Designing a minibinder against acetyltransferase YpeA

The target is acetyltransferase YpeA from Pirellulaceae, possibly a single domain of it: MPSKSSSQPSYNLSELLAVDYDLVMTLWNSAPGVRASEPRAEFARILLRNPGLSTVARVGNELAGAVLCCHDGRRGYLYHLAVAEKFRRQGIARALVDRSLSGLQKVGISRCTIFLVADNAQGKTFWQELGWFERTDLIAFAKDL

The starting binder: NEEFFLTPEELREIARFFSTAFADFIEALRENGEEGDEEAQRLAAEMYQFAREFEEFVREMERQQQQQQQQ

Computed backbone of the complex, before any changes:
Amino acid sequence: MPSKSSSQPSYNLSELLAVDYDLVMTLWNSAPGVRASEPRAEFARILLRNPGLSTVARVGNELAGAVLCCHDGRRGYLYHLAVAEKFRRQGIARALVDRSLSGLQKVGISRCTIFLVADNAQGKTFWQELGWFERTDLIAFAKDL
Amino acid sequence: NEEFFLTPEELREIARFFSTAFADFIEALRENGEEGDEEAQRLAAEMYQFAREFEEFVREMERQQQQQQQQ
């Protein structure tokens, strides 16, 4: 039976703006498995190059969740997906992801990637339940510049 | 006792403009190697504070609009 009795969600989604820096950094650095280290200038550059793609969720005036979203013209990426503990299990993480994915589609990106800490079983289940597939055919190499 | 002339939607656009202006300024400091300039950093902090306060003001106006629509 379709859920006609579903109420409006208690949270609102909007664009993550540069002025959200202090709030989102506090959220991200308090979230297990998330490590956000971008200085303010790097954060601003990411947002300028990816307008409208990153998302925050608020309950009233309180920041409830956030995700950083970017692309390189070929593929999209999500980073720092987090929902504050007191607001979990309300569908906020899915809503954050969906809004950013809609933004990527509007700019012509057809595939988005996330990177997950290898032993994060809860995260793996979360993404698979959202219909994401695990890439086991690749490994990543990195070099500091 | 005058009525507010700008809609919450128009205020939202202005808030986004101030946040973007701050971001443009801070990126320009990086591009020009001016991140260590104390006067530039003080201006950046003032722009950030103003844009953040304006964002909070707009969120309050949006909250009040939502409450009126629910009454």

Every structure and every verdict on binding here comes from computed predictions of the interface, not from measurement.

1. What does Phe22→Gln do, given that this phenylalanine in the binder's first helix rests against the target's Ala18 and Arg40? The variant is predicted to bind much more weakly than the starting design, which remains the reference, the best design so far. No reliable pose emerges. A flexible, polar amide is probably a poor substitute for the ring's broad nonpolar face.

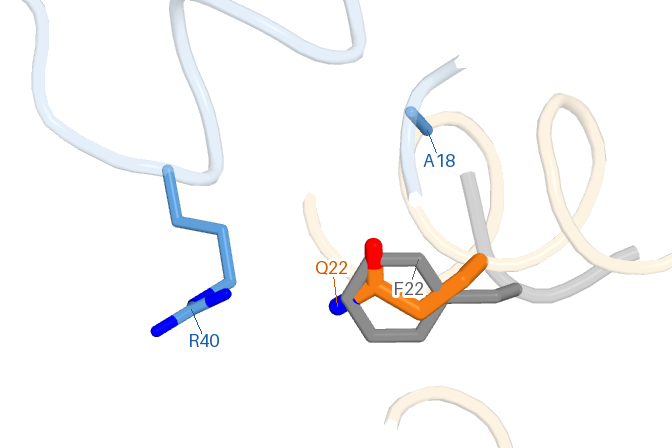
Phe22→Gln, overlaid on the earlier pose near target Ala18 and Arg40, with the old side chain gray, the new one orange and target residues blue. Here and below, any dashes link polar atoms that lie close in one sampled model; the description keeps to bonds found in a majority of the models.

2. Binder Arg30 lies near the target's Arg45 and Arg49, positive beside positive, so what comes of Arg30→Glu? Predicted binding is essentially unchanged, and the reference stands. The glutamate forms a salt bridge with Arg45 and touches target Ala41. Charge pairs exposed to water often yield little, which may be the case here.

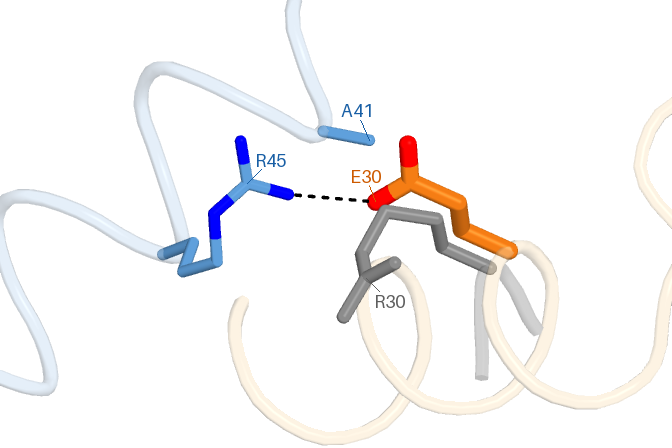
Arg30→Glu with target Ala41 and Arg45.

3. Ala15, in the first helix, has no consistent contact with the target. Does Ala15→Leu make a difference? The design is predicted to bind more tightly and becomes the reference. The leucine reaches target Leu17, as binder Arg16 now does too. Covering that nonpolar side chain likely outweighs the contacts lost elsewhere.

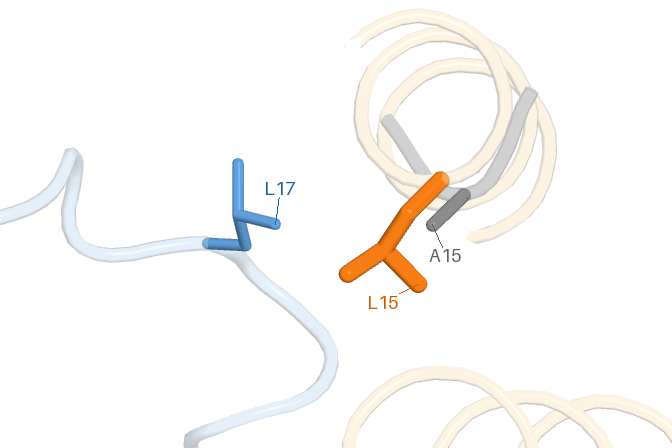
Ala15→Leu beside target Leu17.

4. How does Glu27→Ala fare, when this first-helix glutamate lies against target Arg45? Tighter binding is predicted, and the replacement is carried forward. The alanine only grazes target Leu48, while binder Asp24 comes to rest on that leucine. The contacts explain little, though alanine's preference for helices may help.

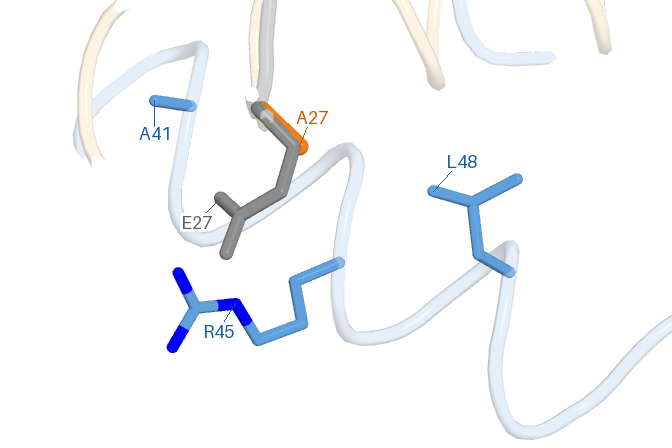
Glu27→Ala with target Ala41, Arg45 and Leu48.

5. Binder Ile26 sits against Arg40 and Ala44 on a target helix. What follows from Ile26→Val, one carbon smaller? This variant is predicted to bind more weakly and is dropped. Valine still meets Arg40 but no longer Ala44, suggesting that the extra reach matters.

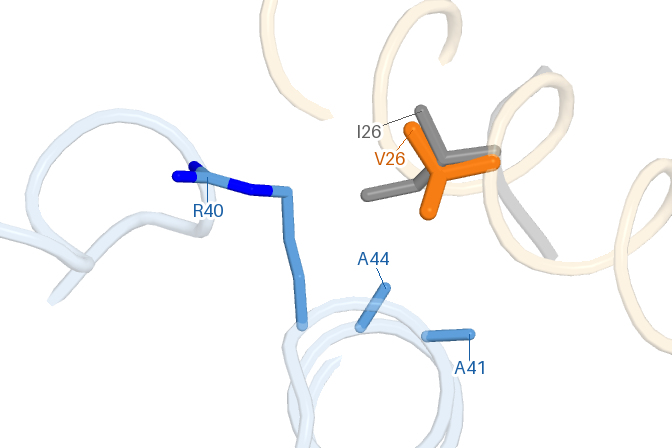
Ile26→Val facing target Arg40, Ala41 and Ala44.

6. And Ala23→Gln, where the binder's methyl group nestles against target Ala44 and Leu48? The prediction is for weaker binding, so alanine stays. In a shifted pose, glutamine hydrogen-bonds to target Arg40 and the backbone of Ala18 and Val19, while binder Ser19 loses its contact with target Leu17. The new bonds apparently fail to repay the disturbed packing.

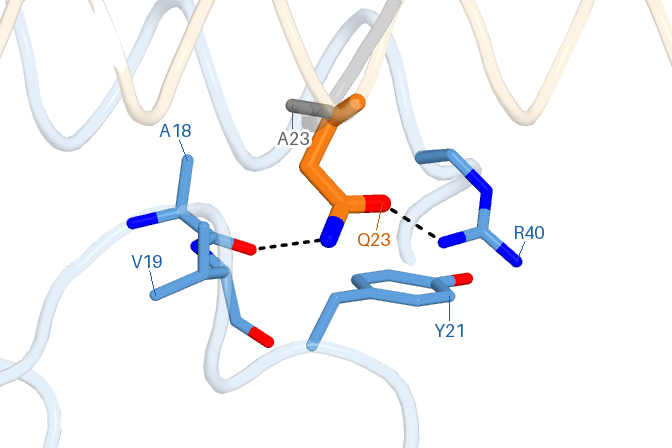
Ala23→Gln near target Ala18, Val19 and Arg40, with the old binder overlaid on the new pose.

7. Binder Ser19 touches target Leu17 and Val19 and hydrogen-bonds to the backbone of Ala18 and Val19. What happens with Ser19→Phe? It is predicted to bind far more weakly and is set aside. The ring touches Val19, but the hydrogen bonds vanish, the binder shifts, and its Ala23 leaves target Ala44 and Leu48. This spot seems to need a small side chain that can bond to the backbone.

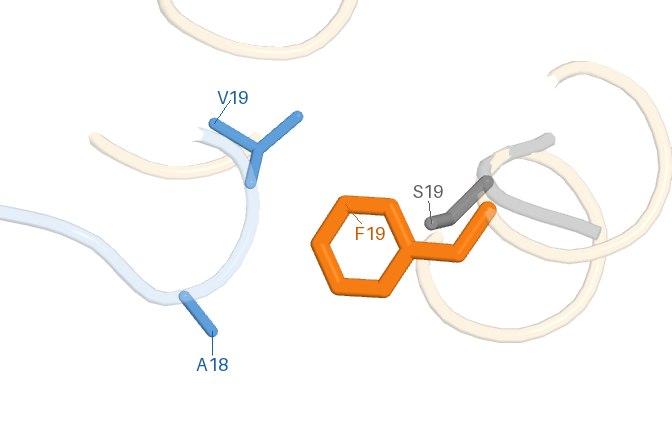
Ser19→Phe by target Ala18 and Val19, with the old binder overlaid on the new pose.

8. In the binder's second helix, Tyr48 lies against target Val19 and Asp22, hydrogen-bonding to the backbone of both and to the aspartate's side chain. What is the effect of Tyr48→Lys? Much weaker binding is predicted, and tyrosine is retained. The variant has no dependable pose. Lysine could in principle pair with the aspartate, but it presumably cannot match a rigid ring that both packs and positions a hydroxyl.

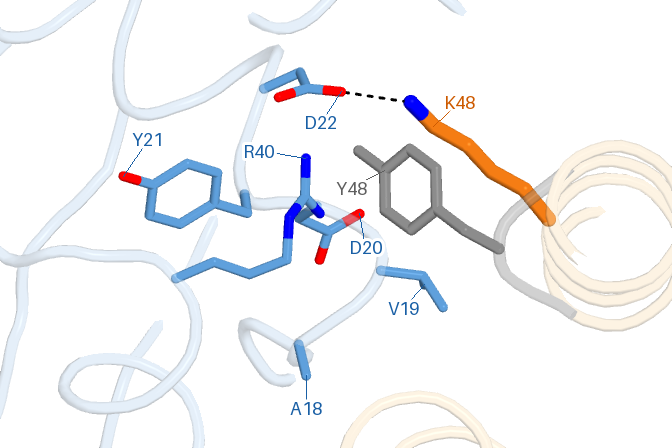
Tyr48→Lys with target residues including Val19, Asp20 and Asp22.

9. How does Tyr48→Asn compare, exchanging that same partner of Val19 and Asp22 for a short amide? It too is predicted to bind much more weakly than the reference, which holds. In a shifted pose, asparagine hydrogen-bonds to target Asp20 and the Val19 backbone, but the tyrosine's packing is gone. Both replacements suggest that hydrogen-bonding ability is insufficient without the ring.

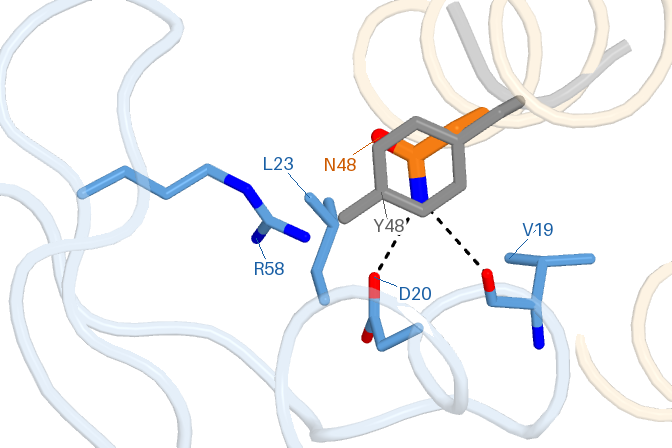
Tyr48→Asn near target Val19, Asp20 and Leu23, with the old binder overlaid on the new pose.

10. In the current reference, binder Phe22 leans on target Val19. What does Phe22→Tyr bring? The variant is predicted to bind more tightly and takes over as the reference. Tyrosine touches target Ala18 as well as Val19, with no hydrogen bond evident for its hydroxyl. Unlike the glutamine of round 1, it preserves the ring, and it may fill the site a little more fully.

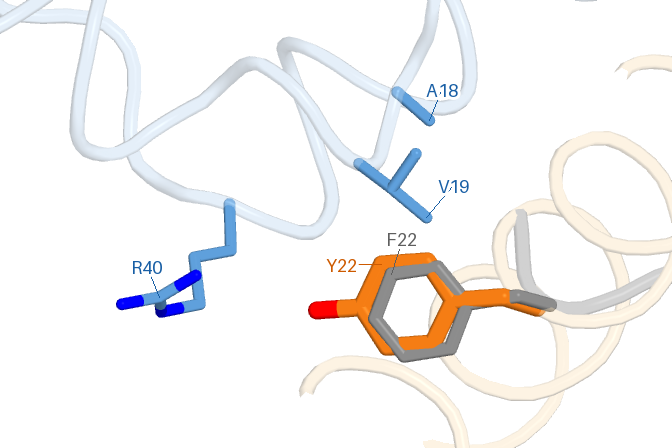
Phe22→Tyr with target Ala18, Val19 and Arg40.

11. With binder Arg30 now touching target Ala41, how does Arg30→Glu do in this background? Predicted binding stays about level, and arginine is kept. The glutamate finds no lasting partner, and binder Ile26 loses touch with Ala41. Together with round 2, this suggests that the charge at position 30 matters little.

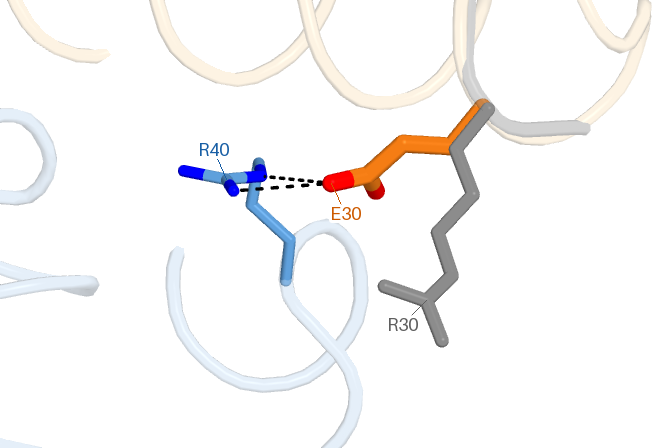
Arg30→Glu near target Arg40, with the old binder overlaid on the new pose.

12. What about Ser19→Ala/Thr20→Phe/Leu43→Ala? The serine bonds to the target's Ala18 and Val19 backbone, the threonine brushes target Leu48, and the leucine, in the second helix, has no regular target contact. The combination is predicted to bind far more weakly and is discarded. The pose shifts and Phe20 meets target Ala18, Ala44, Leu47 and Leu48, while Ala19 packs without hydrogen bonding. Losing the serine's bonds is a plausible cause, as in round 7, but no replacement is isolated.

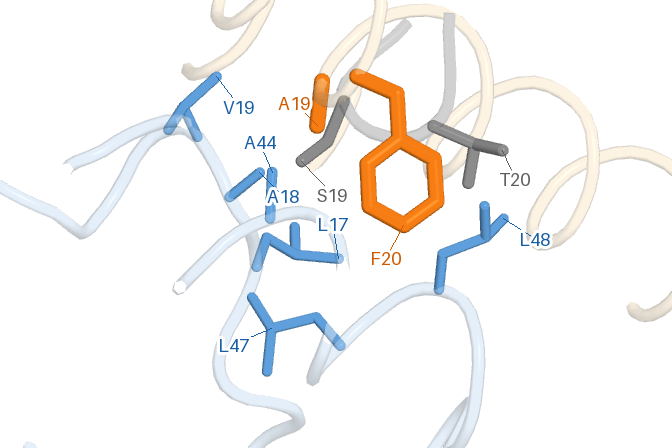
Ser19→Ala/Thr20→Phe with target Ala18, Val19, Ala44, Leu47 and Leu48.

13. Binder Tyr22 touches target Ala18 and Val19, Ala23 touches Ala44 and Leu48, and Asp24 also touches Leu48. Where does Tyr22→Arg/Ala23→Leu/Asp24→Pro lead? To much weaker predicted binding, leaving the reference in place. No trustworthy pose is found. Removing the ring, crowding position 23 and putting proline within a helix could each contribute.

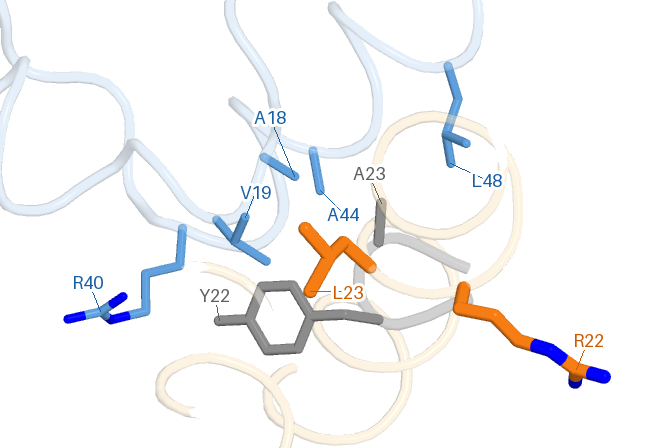
Tyr22→Arg/Ala23→Leu, overlaid on the earlier pose near target Ala18, Val19, Ala44 and Leu48.

14. Binder Arg16 forms a salt bridge with Glu15 on a target strand. What does Arg16→Tyr change? The design is predicted to bind much more weakly, so arginine remains. Tyrosine hydrogen-bonds to target Glu15 and the Gly52 backbone and lies against Leu17, Leu48 and Pro51. However, the pose shifts, and binder Ser19 stops packing on target Leu17 and Val19. That disturbance and the lost salt bridge probably outweigh the additions.

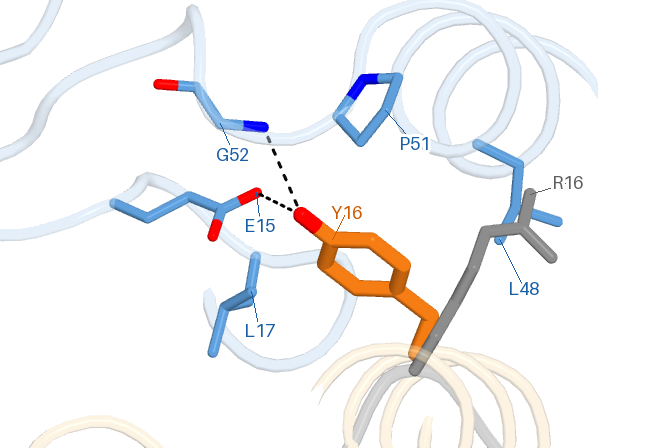
Arg16→Tyr among target Glu15, Leu17, Leu48, Pro51 and Gly52, with the old binder overlaid on the new pose.

15. What results from Arg30→Leu/Glu35→Val/Arg52→Ile? Binder Arg30 touches target Ala41, which Glu35 skims from a loop. Arg52, in the second helix, packs on target Val19, bonds to its backbone and pairs with Asp20, though it lies near the like charge of Arg58. Far weaker binding is predicted, and none of these replacements is kept. The binder adopts a different pose, with Ile52 against target Lys106 and neither Leu30 nor Val35 in sustained contact. Arg52 had the most to lose, but its share is uncertain.

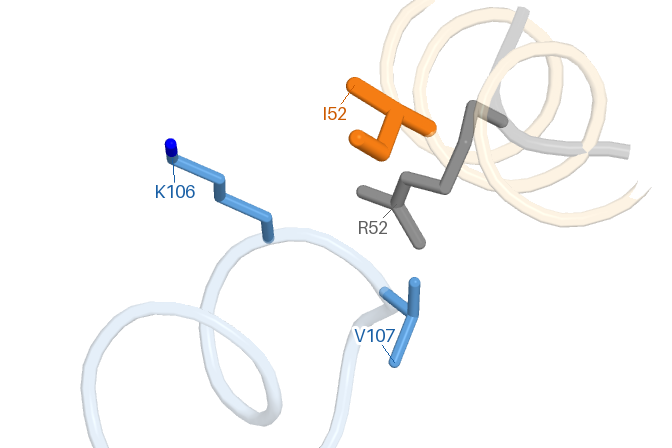
Arg52→Ile near target Lys106 and Val107, with the old binder overlaid on the new pose.

16. Binder Thr20 brushes target Leu48, Asp24 rests on it, and Ala51, in the second helix, touches target Val19. How does Thr20→Phe/Asp24→Met/Ala51→Val turn out? It is predicted to bind more tightly and becomes the reference. In a shifted pose, Phe20 lies on target Ala44, Arg45 and Leu48, Met24 reaches Ala41, and Val51 stays on Val19. Added nonpolar packing is the likely reason, though the credit cannot be divided. Phe20 also appeared in round 12, so its presence alone guarantees nothing.

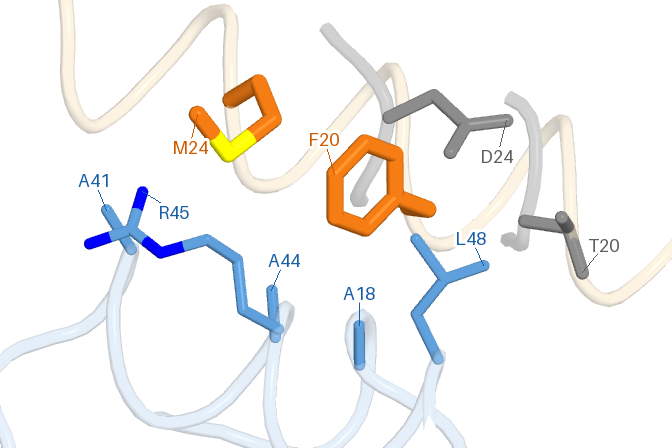
Thr20→Phe/Asp24→Met with target Ala41, Ala44, Arg45 and Leu48.

The best design overall is that of round 16, carrying Ala15→Leu/Thr20→Phe/Phe22→Tyr/Asp24→Met/Glu27→Ala/Ala51→Val. It has a confidently modelled interface and is predicted to bind far more tightly than the start.

Its sequence: NEEFFLTPEELREILRFFSFAYAMFIAALRENGEEGDEEAQRLAAEMYQFVREFEEFVREMERQQQQQQQQ

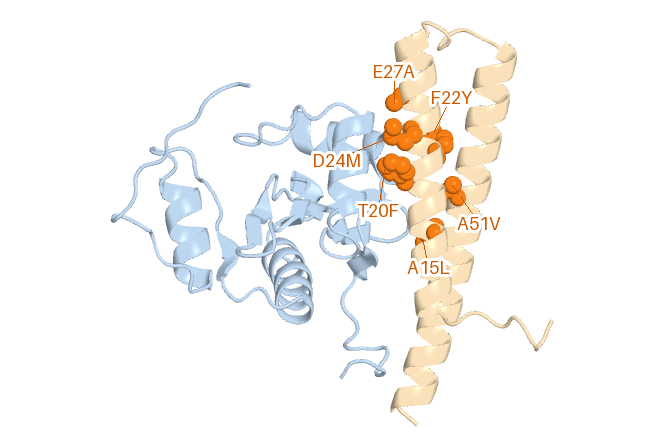
The whole final complex, with the target pale blue, the binder pale orange and side chains that differ from the start as orange spheres.

So what does this target want? Around its Leu17, Ala18 and Val19, the predictions favor a binder with leucine at 15, a small hydrogen-bonding serine at 19, and aromatic rings at 22 and 48, tyrosine doing best among the residues tried. Along the target helix from Arg40 to Leu48, they favor nonpolar side chains of suitable size: alanine at 23 and 27, and isoleucine at 26. Phe20 and Met24 on that helix, and Val51 on target Val19, are supported only as a group. Binder Arg16 appears worth keeping for its salt bridge with target Glu15, as, less certainly, does Arg52 for Asp20.

The predictions argue against removing the rings at 22 or 48, enlarging 19 or 23, shortening 26, or trading Arg16 for tyrosine. They show little return from reversing the charge at 30, or from new hydrogen bonds that come at the expense of the existing fit.